Interviewer: A phenylalanine on one helix of the target, an ABM domain-containing protein, marks a site built from helices, strands and a loop.

The target sequence is: MLTVIATLSSENSDAERLLTELENLQQSSRQEVGCLRYELSVKNDAEQTTYLVSEQWASNEHFEAHKNAPHFKAFGDAVGAFITSTNIDVYKTIG

The starting minibinder, 63 residues long, is: MEELVREIREELRRYKPKGGRAFVEFFLLFYEIYPDGEDAEEFLEYALSFVRALVAAEERRRR

A model of the two together, with the target as the first chain:
């Protein structure tokens, strides 16, 4: 099992649109085979909004399929141009 | 694969706005996590098409 922690940031003026598209992505991702958890969290700063996406996938292969899913590409097309910061870390789930 | 990564980085050098750049870098991080995956080439081809679209849109805006 994998635990995936991703963060995506935008200017506060784009935050509502980013949230809407993250919610769409969450709904679609939860339908994928092997998606065990897909949760959204938010942190606000004076100029930036950061969303944390906490994911759990049954295997490496399931996570690989996710990154090529049409709904992930649609998310990127919708919001990618105004994302100002990203990070992703992948962990092997041990408990 | 290295050629695709190189092409993405070449196109990224042409794209100056902060918005969008971070998401292209995210694609590269995603690739580095699982570079030998069966779909790695398809993923990088999508990333290249994404950055090329950003560059084209920026060039149109500068006219």
């Amino acid at each position: 099992m994998l635990t995936v922690i991703a963060t995506l940031s935008s200017e506060n003026s784009d935050a509502e649109r980013l949230l809407t598209e993250l919610e769409n992505l969450q709904q679609s991702s939860r339908q994928e085979v092997g998606c065990l958890r897909y949760e959204l969290s938010v942190k606000n700063d004076a100029e930036q909004t950061t969303y944390l996406v906490s994911e759990q996938w049954a295997s490496n292969e399931h996570f690989e399929a996710h990154k090529n899913a049409p709904h992930f590409k649609a998310f990127g097309d919708a919001v990618g141009a105004f994302i100002t910061s990203t990070n992703i870390d992948v962990y092997k789930t041990i408990g | 694969m290295e050629e695709l990564v190189r092409e993405i980085r070449e196109e990224l050098r042409r794209y100056k706005p902060k918005g969008g750049r971070a998401f292209v870098e995210f694609f590269l991080l995603f690739y580095e996590i699982y570079p030998d995956g069966e779909d790695a080439e398809e993923f990088l081809e999508y990333a290249l098409s994404f950055v090329r679209a950003l560059v084209a849109a920026e060039e149109r805006r500068r006219r």

How do they fit together?

Designer: All structures here are computed, and every effect on binding is a prediction from a modelled interface, not a measurement. That phenylalanine is the target's Phe72. The binder's second helix lies against it and along the strand carrying Thr86 and Ile88. The binder loop before that helix meets the target's loop from Gly80 to Ile83, while the third helix reaches the target's Lys73 and Asp77.

Interviewer: Does the binder's Glu7 to Lys variant show enhanced predicted affinity over the start?

Designer: No, comparable. Position 7 is on the first helix, where neither side chain makes steady contact with the target, so reversing its charge probably matters little. Glu7 stays.

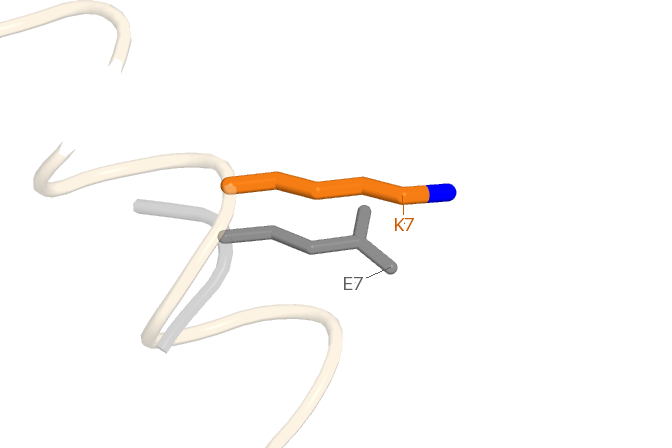
Glu7 to Lys, with the old side chain gray and the new one orange; target residues, blue in other close-ups, are too distant to appear. Only one of the repeated predictions is pictured each time, with dashes for its possible hydrogen bonds; the text goes by what most predictions agree on, which may be fewer bonds.

Interviewer: Is the binder predicted to bind better with Gly20 to Ala?

Designer: No, worse. This loop glycine forms backbone-to-backbone hydrogen bonds with the target's Gly80, Ala81 and Ile83. The alanine design cannot be placed reliably, but even a methyl group may hinder so close an approach.

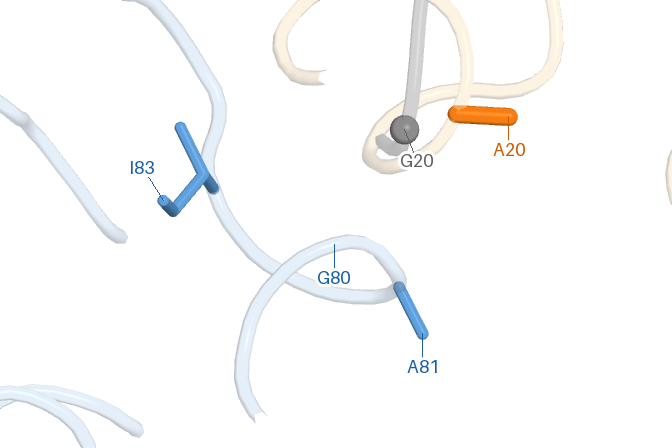
Gly20 to Ala, beside the target's Gly80, Ala81 and Ile83.

Interviewer: Any binding benefit from Phe30 to Leu?

Designer: Yes, a predicted benefit. On the second helix, Phe30 rests against the target's Phe63, Lys67, Phe72 and Ile88. Leucine keeps all but Ile88 and adds a backbone hydrogen bond with Lys67, though the binder's Phe26 loses touch with Phe72. A smaller hydrophobic side chain may let the helix settle more comfortably. Leu30 is carried forward.

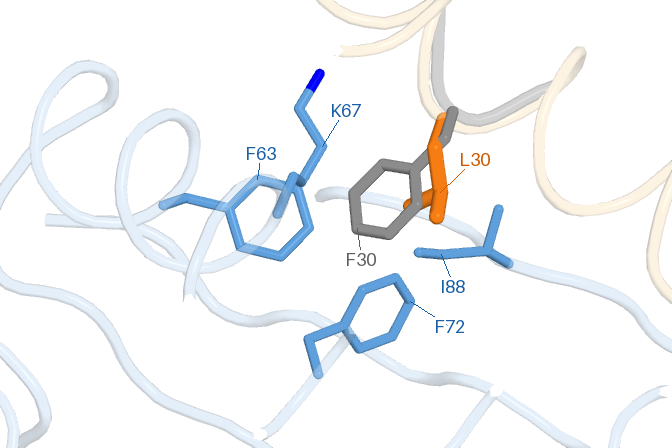
Phe30 to Leu, with the target's Phe63, Lys67, Phe72 and Ile88.

Interviewer: Does the Phe26 to Val design represent an improvement in binding?

Designer: No, a large predicted regression. Phe26, on the same helix, covers the target's Thr86 and Ile88, and valine leaves no dependable model of the complex. It is probably too short to reach that strand, and its branched shape suits helices poorly.

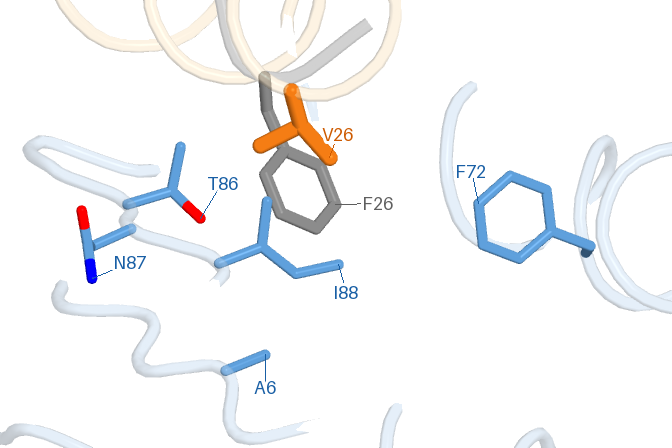
Phe26 to Val, with the target's Ala6, Phe72, Thr86 and Ile88.

Interviewer: Does Phe23 to Leu enhance affinity over the best design so far?

Designer: No, predicted affinity is greatly diminished. From the second helix, Phe23 nestles among the target's Leu8, Phe75, Gly76, Gly80 and Ile83. With leucine, the binder's placement is uncertain. The target's glycines plausibly leave room for a broad, flat ring, so being hydrophobic may not be enough.

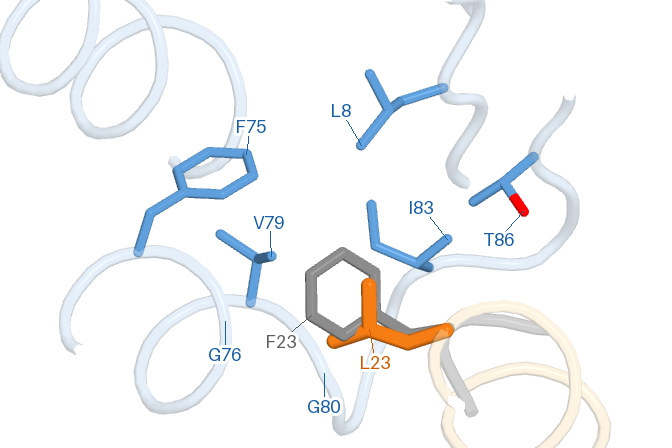
Phe23 to Leu, with the target's Leu8, Phe75, Gly76, Gly80 and Ile83.

Interviewer: Does the binder bind the target better with Gly19 to Lys?

Designer: Yes, better, according to the prediction. This loop glycine only grazes the target's Ala81, Phe82 and Ile83. Lysine lies against Glu11 and Phe82 and forms salt bridges with Glu11 and Asp14. Pairing with that acidic patch seems to outweigh the lost packing between the binder's Phe43 and the target's Asn68. Lys19 is kept alongside Leu30.

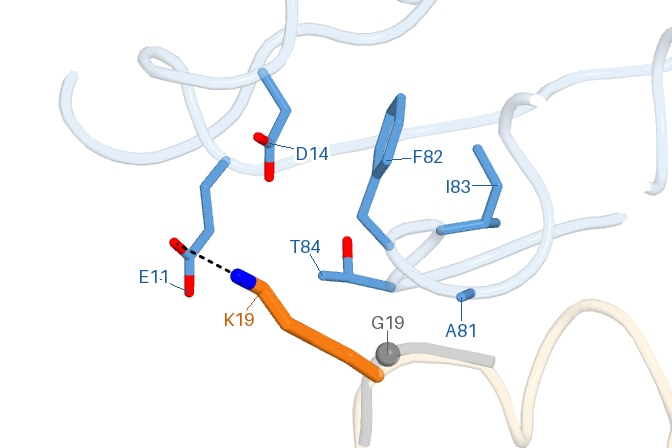
Gly19 to Lys, with the target's Glu11, Asp14 and Phe82.

Interviewer: Any binding benefit from Lys19 to Arg?

Designer: None. It's a predicted liability. Arginine still pairs with the target's Asp14 and touches Phe82, and it adds a hydrogen bond to the backbone of Ala81. But it gives up Glu11, and the binder's Gly20 loses its bond to the target's Ile83. The charge is unchanged, so the broader tip probably fits less well.

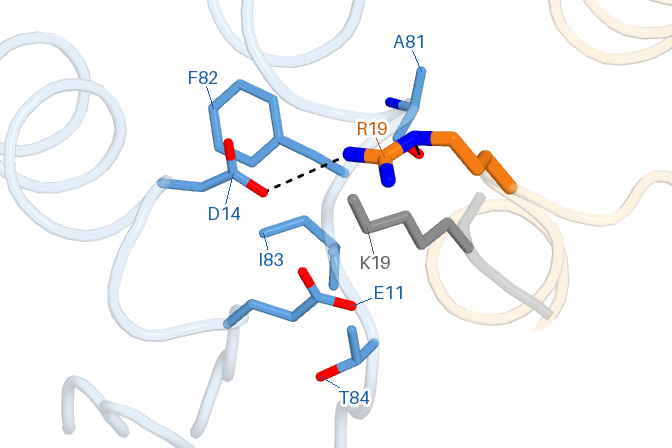
Lys19 to Arg, with the target's Glu11, Asp14, Ala81 and Phe82.

Interviewer: Is Tyr34 to Ser an improvement in modelled binding?

Designer: No, a regression. Tyr34, in the loop after the second helix, leans on the target's Glu64. Serine hydrogen-bonds to that glutamate instead, and the binder's Leu30 loses contact with the target's Phe63. The new bond apparently cannot replace the ring's packing.

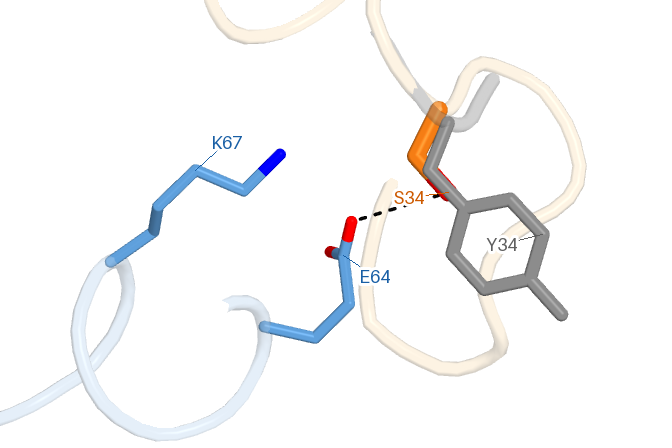
Tyr34 to Ser, with the target's Glu64 and Lys67.

Interviewer: Does the Phe23 to Asn design show enhanced affinity?

Designer: No, computed affinity is sharply diminished, and no trustworthy arrangement emerges. A small polar amide is likely a poor substitute for a ring against the target's hydrophobic Leu8 and Ile83.

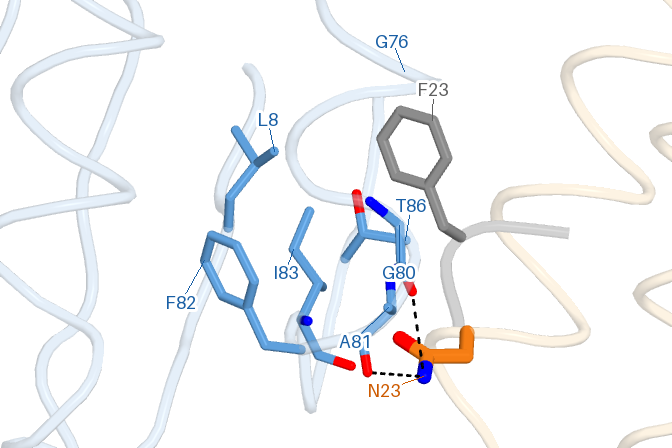
Phe23 to Asn, with the target's Leu8, Gly76, Gly80 and Ile83.

Interviewer: Is binding expected to be better with Gly20 to Leu?

Designer: No, far worse. In the best design so far, Gly20 bonds to the backbone of the target's Ala81 and Ile83. Leucine, like alanine, leaves the complex unresolved. The loop may have no room for a side chain, or may need a bend that glycine adopts most easily.

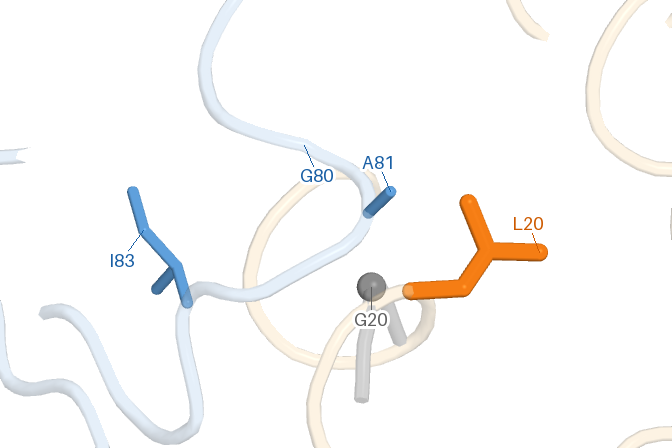
Gly20 to Leu, beside the target's Gly80, Ala81 and Ile83.

Interviewer: Any benefit from Phe23 to Asp?

Designer: None. It's a severe liability for predicted binding. There is no reliable placement to read contacts from, but aspartate would remove the ring and bring a charge into the target's nonpolar patch around Leu8 and Ile83, where shedding water is probably costly.

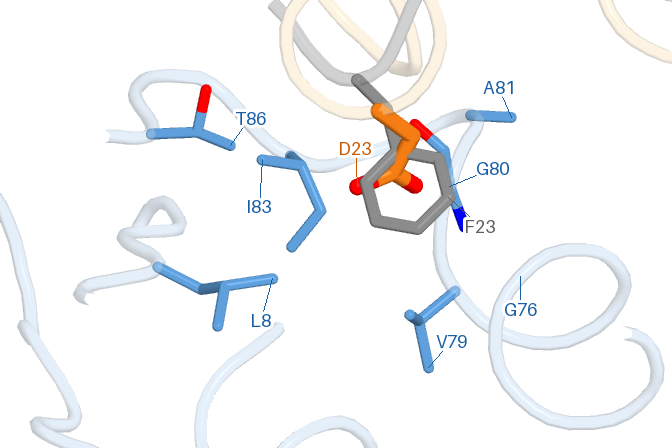
Phe23 to Asp, laid onto the earlier design's pose, with the target's Leu8, Gly76, Gly80 and Ile83.

Interviewer: Does Phe50 to Leu represent an improvement in binding?

Designer: No, a large computed regression. Phe50, on the third helix, lies over the target's Gly80, whereas leucine only brushes Gly76. Elsewhere, the binder's Phe26 and Phe27 gain contacts with the target's Asn87 and Phe72 respectively, without making up the loss. A flat ring seems better suited to covering the glycine's backbone.

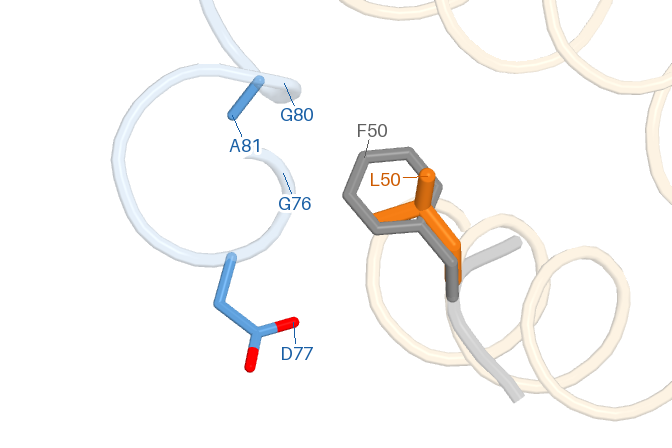
Phe50 to Leu, with the target's Gly76, Asp77, Gly80 and Ala81.

Interviewer: Does Tyr46 to Trp enhance affinity over the best design so far?

Designer: No, predicted affinity is much diminished. Tyr46, also on the third helix, rests on the target's Lys73 and hydrogen-bonds to its backbone and to Asp77. Tryptophan touches Lys73 and Gly76 but makes neither bond, and the binder's Ala22 loses its packing against the target's Ile83 and Thr84. The hydroxyl probably matters, and the extra bulk may shift the binder.

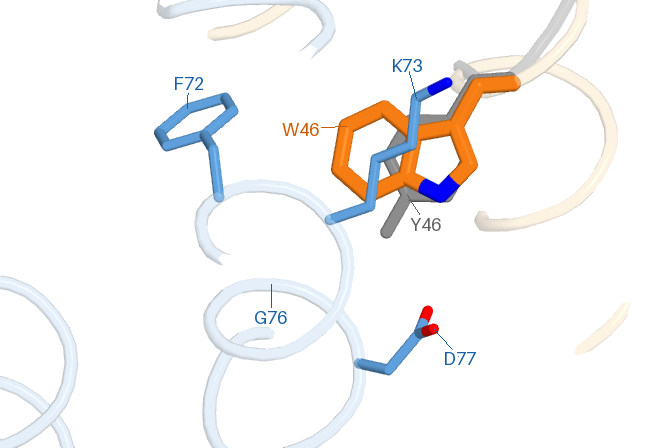
Tyr46 to Trp, with the target's Phe72, Lys73, Gly76 and Asp77.

Interviewer: Does the binder bind better with Phe27 to Leu?

Designer: Yes, far better in the prediction. Phe27, on the second helix, hardly meets the target's Phe72, while leucine sits against it. The binder's Phe43 now reaches Phe72 too, and its Phe50 gains the target's Gly76. Removing a bulky ring may let both helices seat more closely. Leu27 is carried forward.

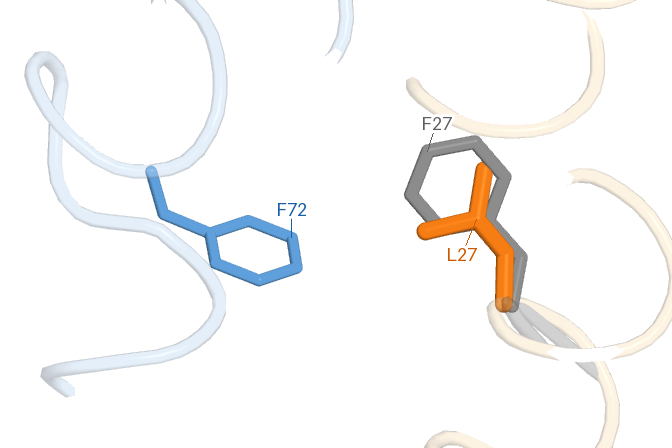
Phe27 to Leu, beside the target's Phe72.

Interviewer: Any binding benefit from Asp39 to Leu?

Designer: Yes, a predicted benefit. Asp39, in the loop before the third helix, has a backbone hydrogen bond with the target's Asn68. Leucine makes one with Glu64 instead and packs against it. The binder's Glu38 also gains a backbone bond with Glu64, and its Tyr34 hydrogen-bonds to the target's Glu61. Removing a negative charge may help the loop approach these glutamates. Leu39 is kept.

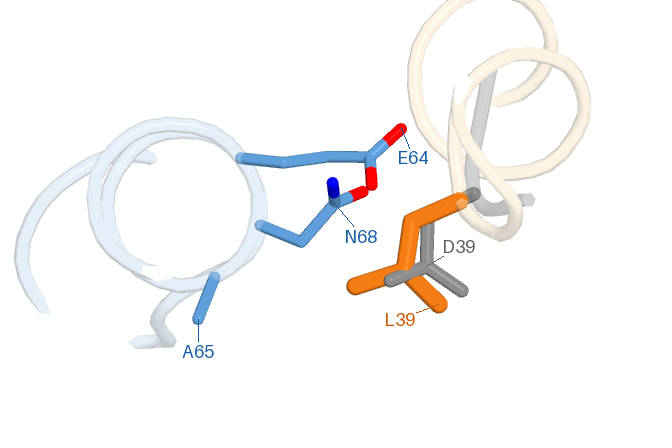
Asp39 to Leu, with the target's Glu64, Ala65 and Asn68.

Interviewer: Does Leu39 to Pro represent an improvement in binding?

Designer: No, a large predicted regression. Proline trades the contacts with the target's Glu64 for a backbone hydrogen bond with Asn68, and the binder's Tyr34 picks up the target's Lys67. Its rigid ring may reshape the loop. The binder's Lys19 also loses its hold on the target's Glu11 and Asp14, which the local contacts don't explain.

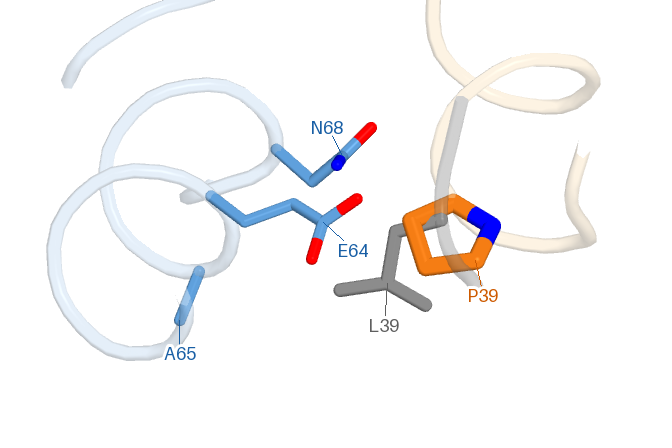
Leu39 to Pro, with the target's Glu64, Ala65 and Asn68.

Interviewer: Which design ranks best overall?

Designer: The one combining Gly19 to Lys, Phe27 to Leu, Phe30 to Leu and Asp39 to Leu. It is predicted to bind far better than the start, and its interface is modelled with confidence.

Its sequence is: MEELVREIREELRRYKPKKGRAFVEFLLLLYEIYPDGELAEEFLEYALSFVRALVAAEERRRR

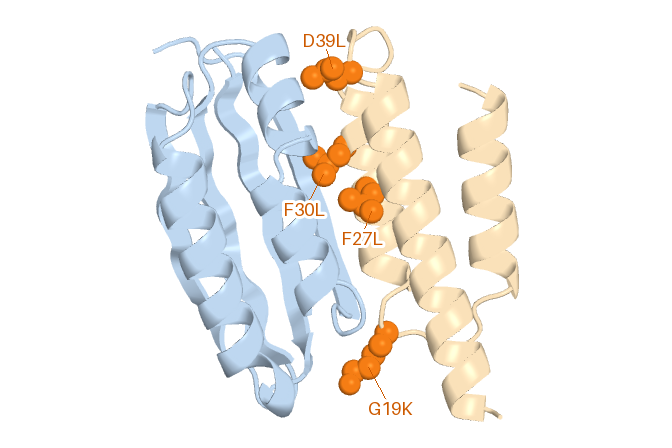
The whole final complex, with the target pale blue, the binder pale orange and the side chains that differ from the start as orange spheres.

Interviewer: What does this target want from a binder?

Designer: The predictions favor a hydrophobic center with side chains sized to each spot. On the binder, that means phenylalanine at 23 and 50, over the target's Gly76 and Gly80, and at 26, against its strand. At 27 and 30, facing the target's Phe72, they prefer leucine.

Around that center, they favor the binder's Gly20 for backbone pairing, Lys19 for the target's Glu11 and Asp14, and Tyr46 for hydrogen bonds to its Lys73 and Asp77. The binder's Tyr34 and Leu39 supply uncharged packing against the target's Glu64.

They argue against smaller or polar replacements at binder position 23, shrinking the residues at 26, 34 or 50, and adding a side chain at 20. They also disfavor arginine in place of Lys19, tryptophan at 46, and aspartate or proline at 39.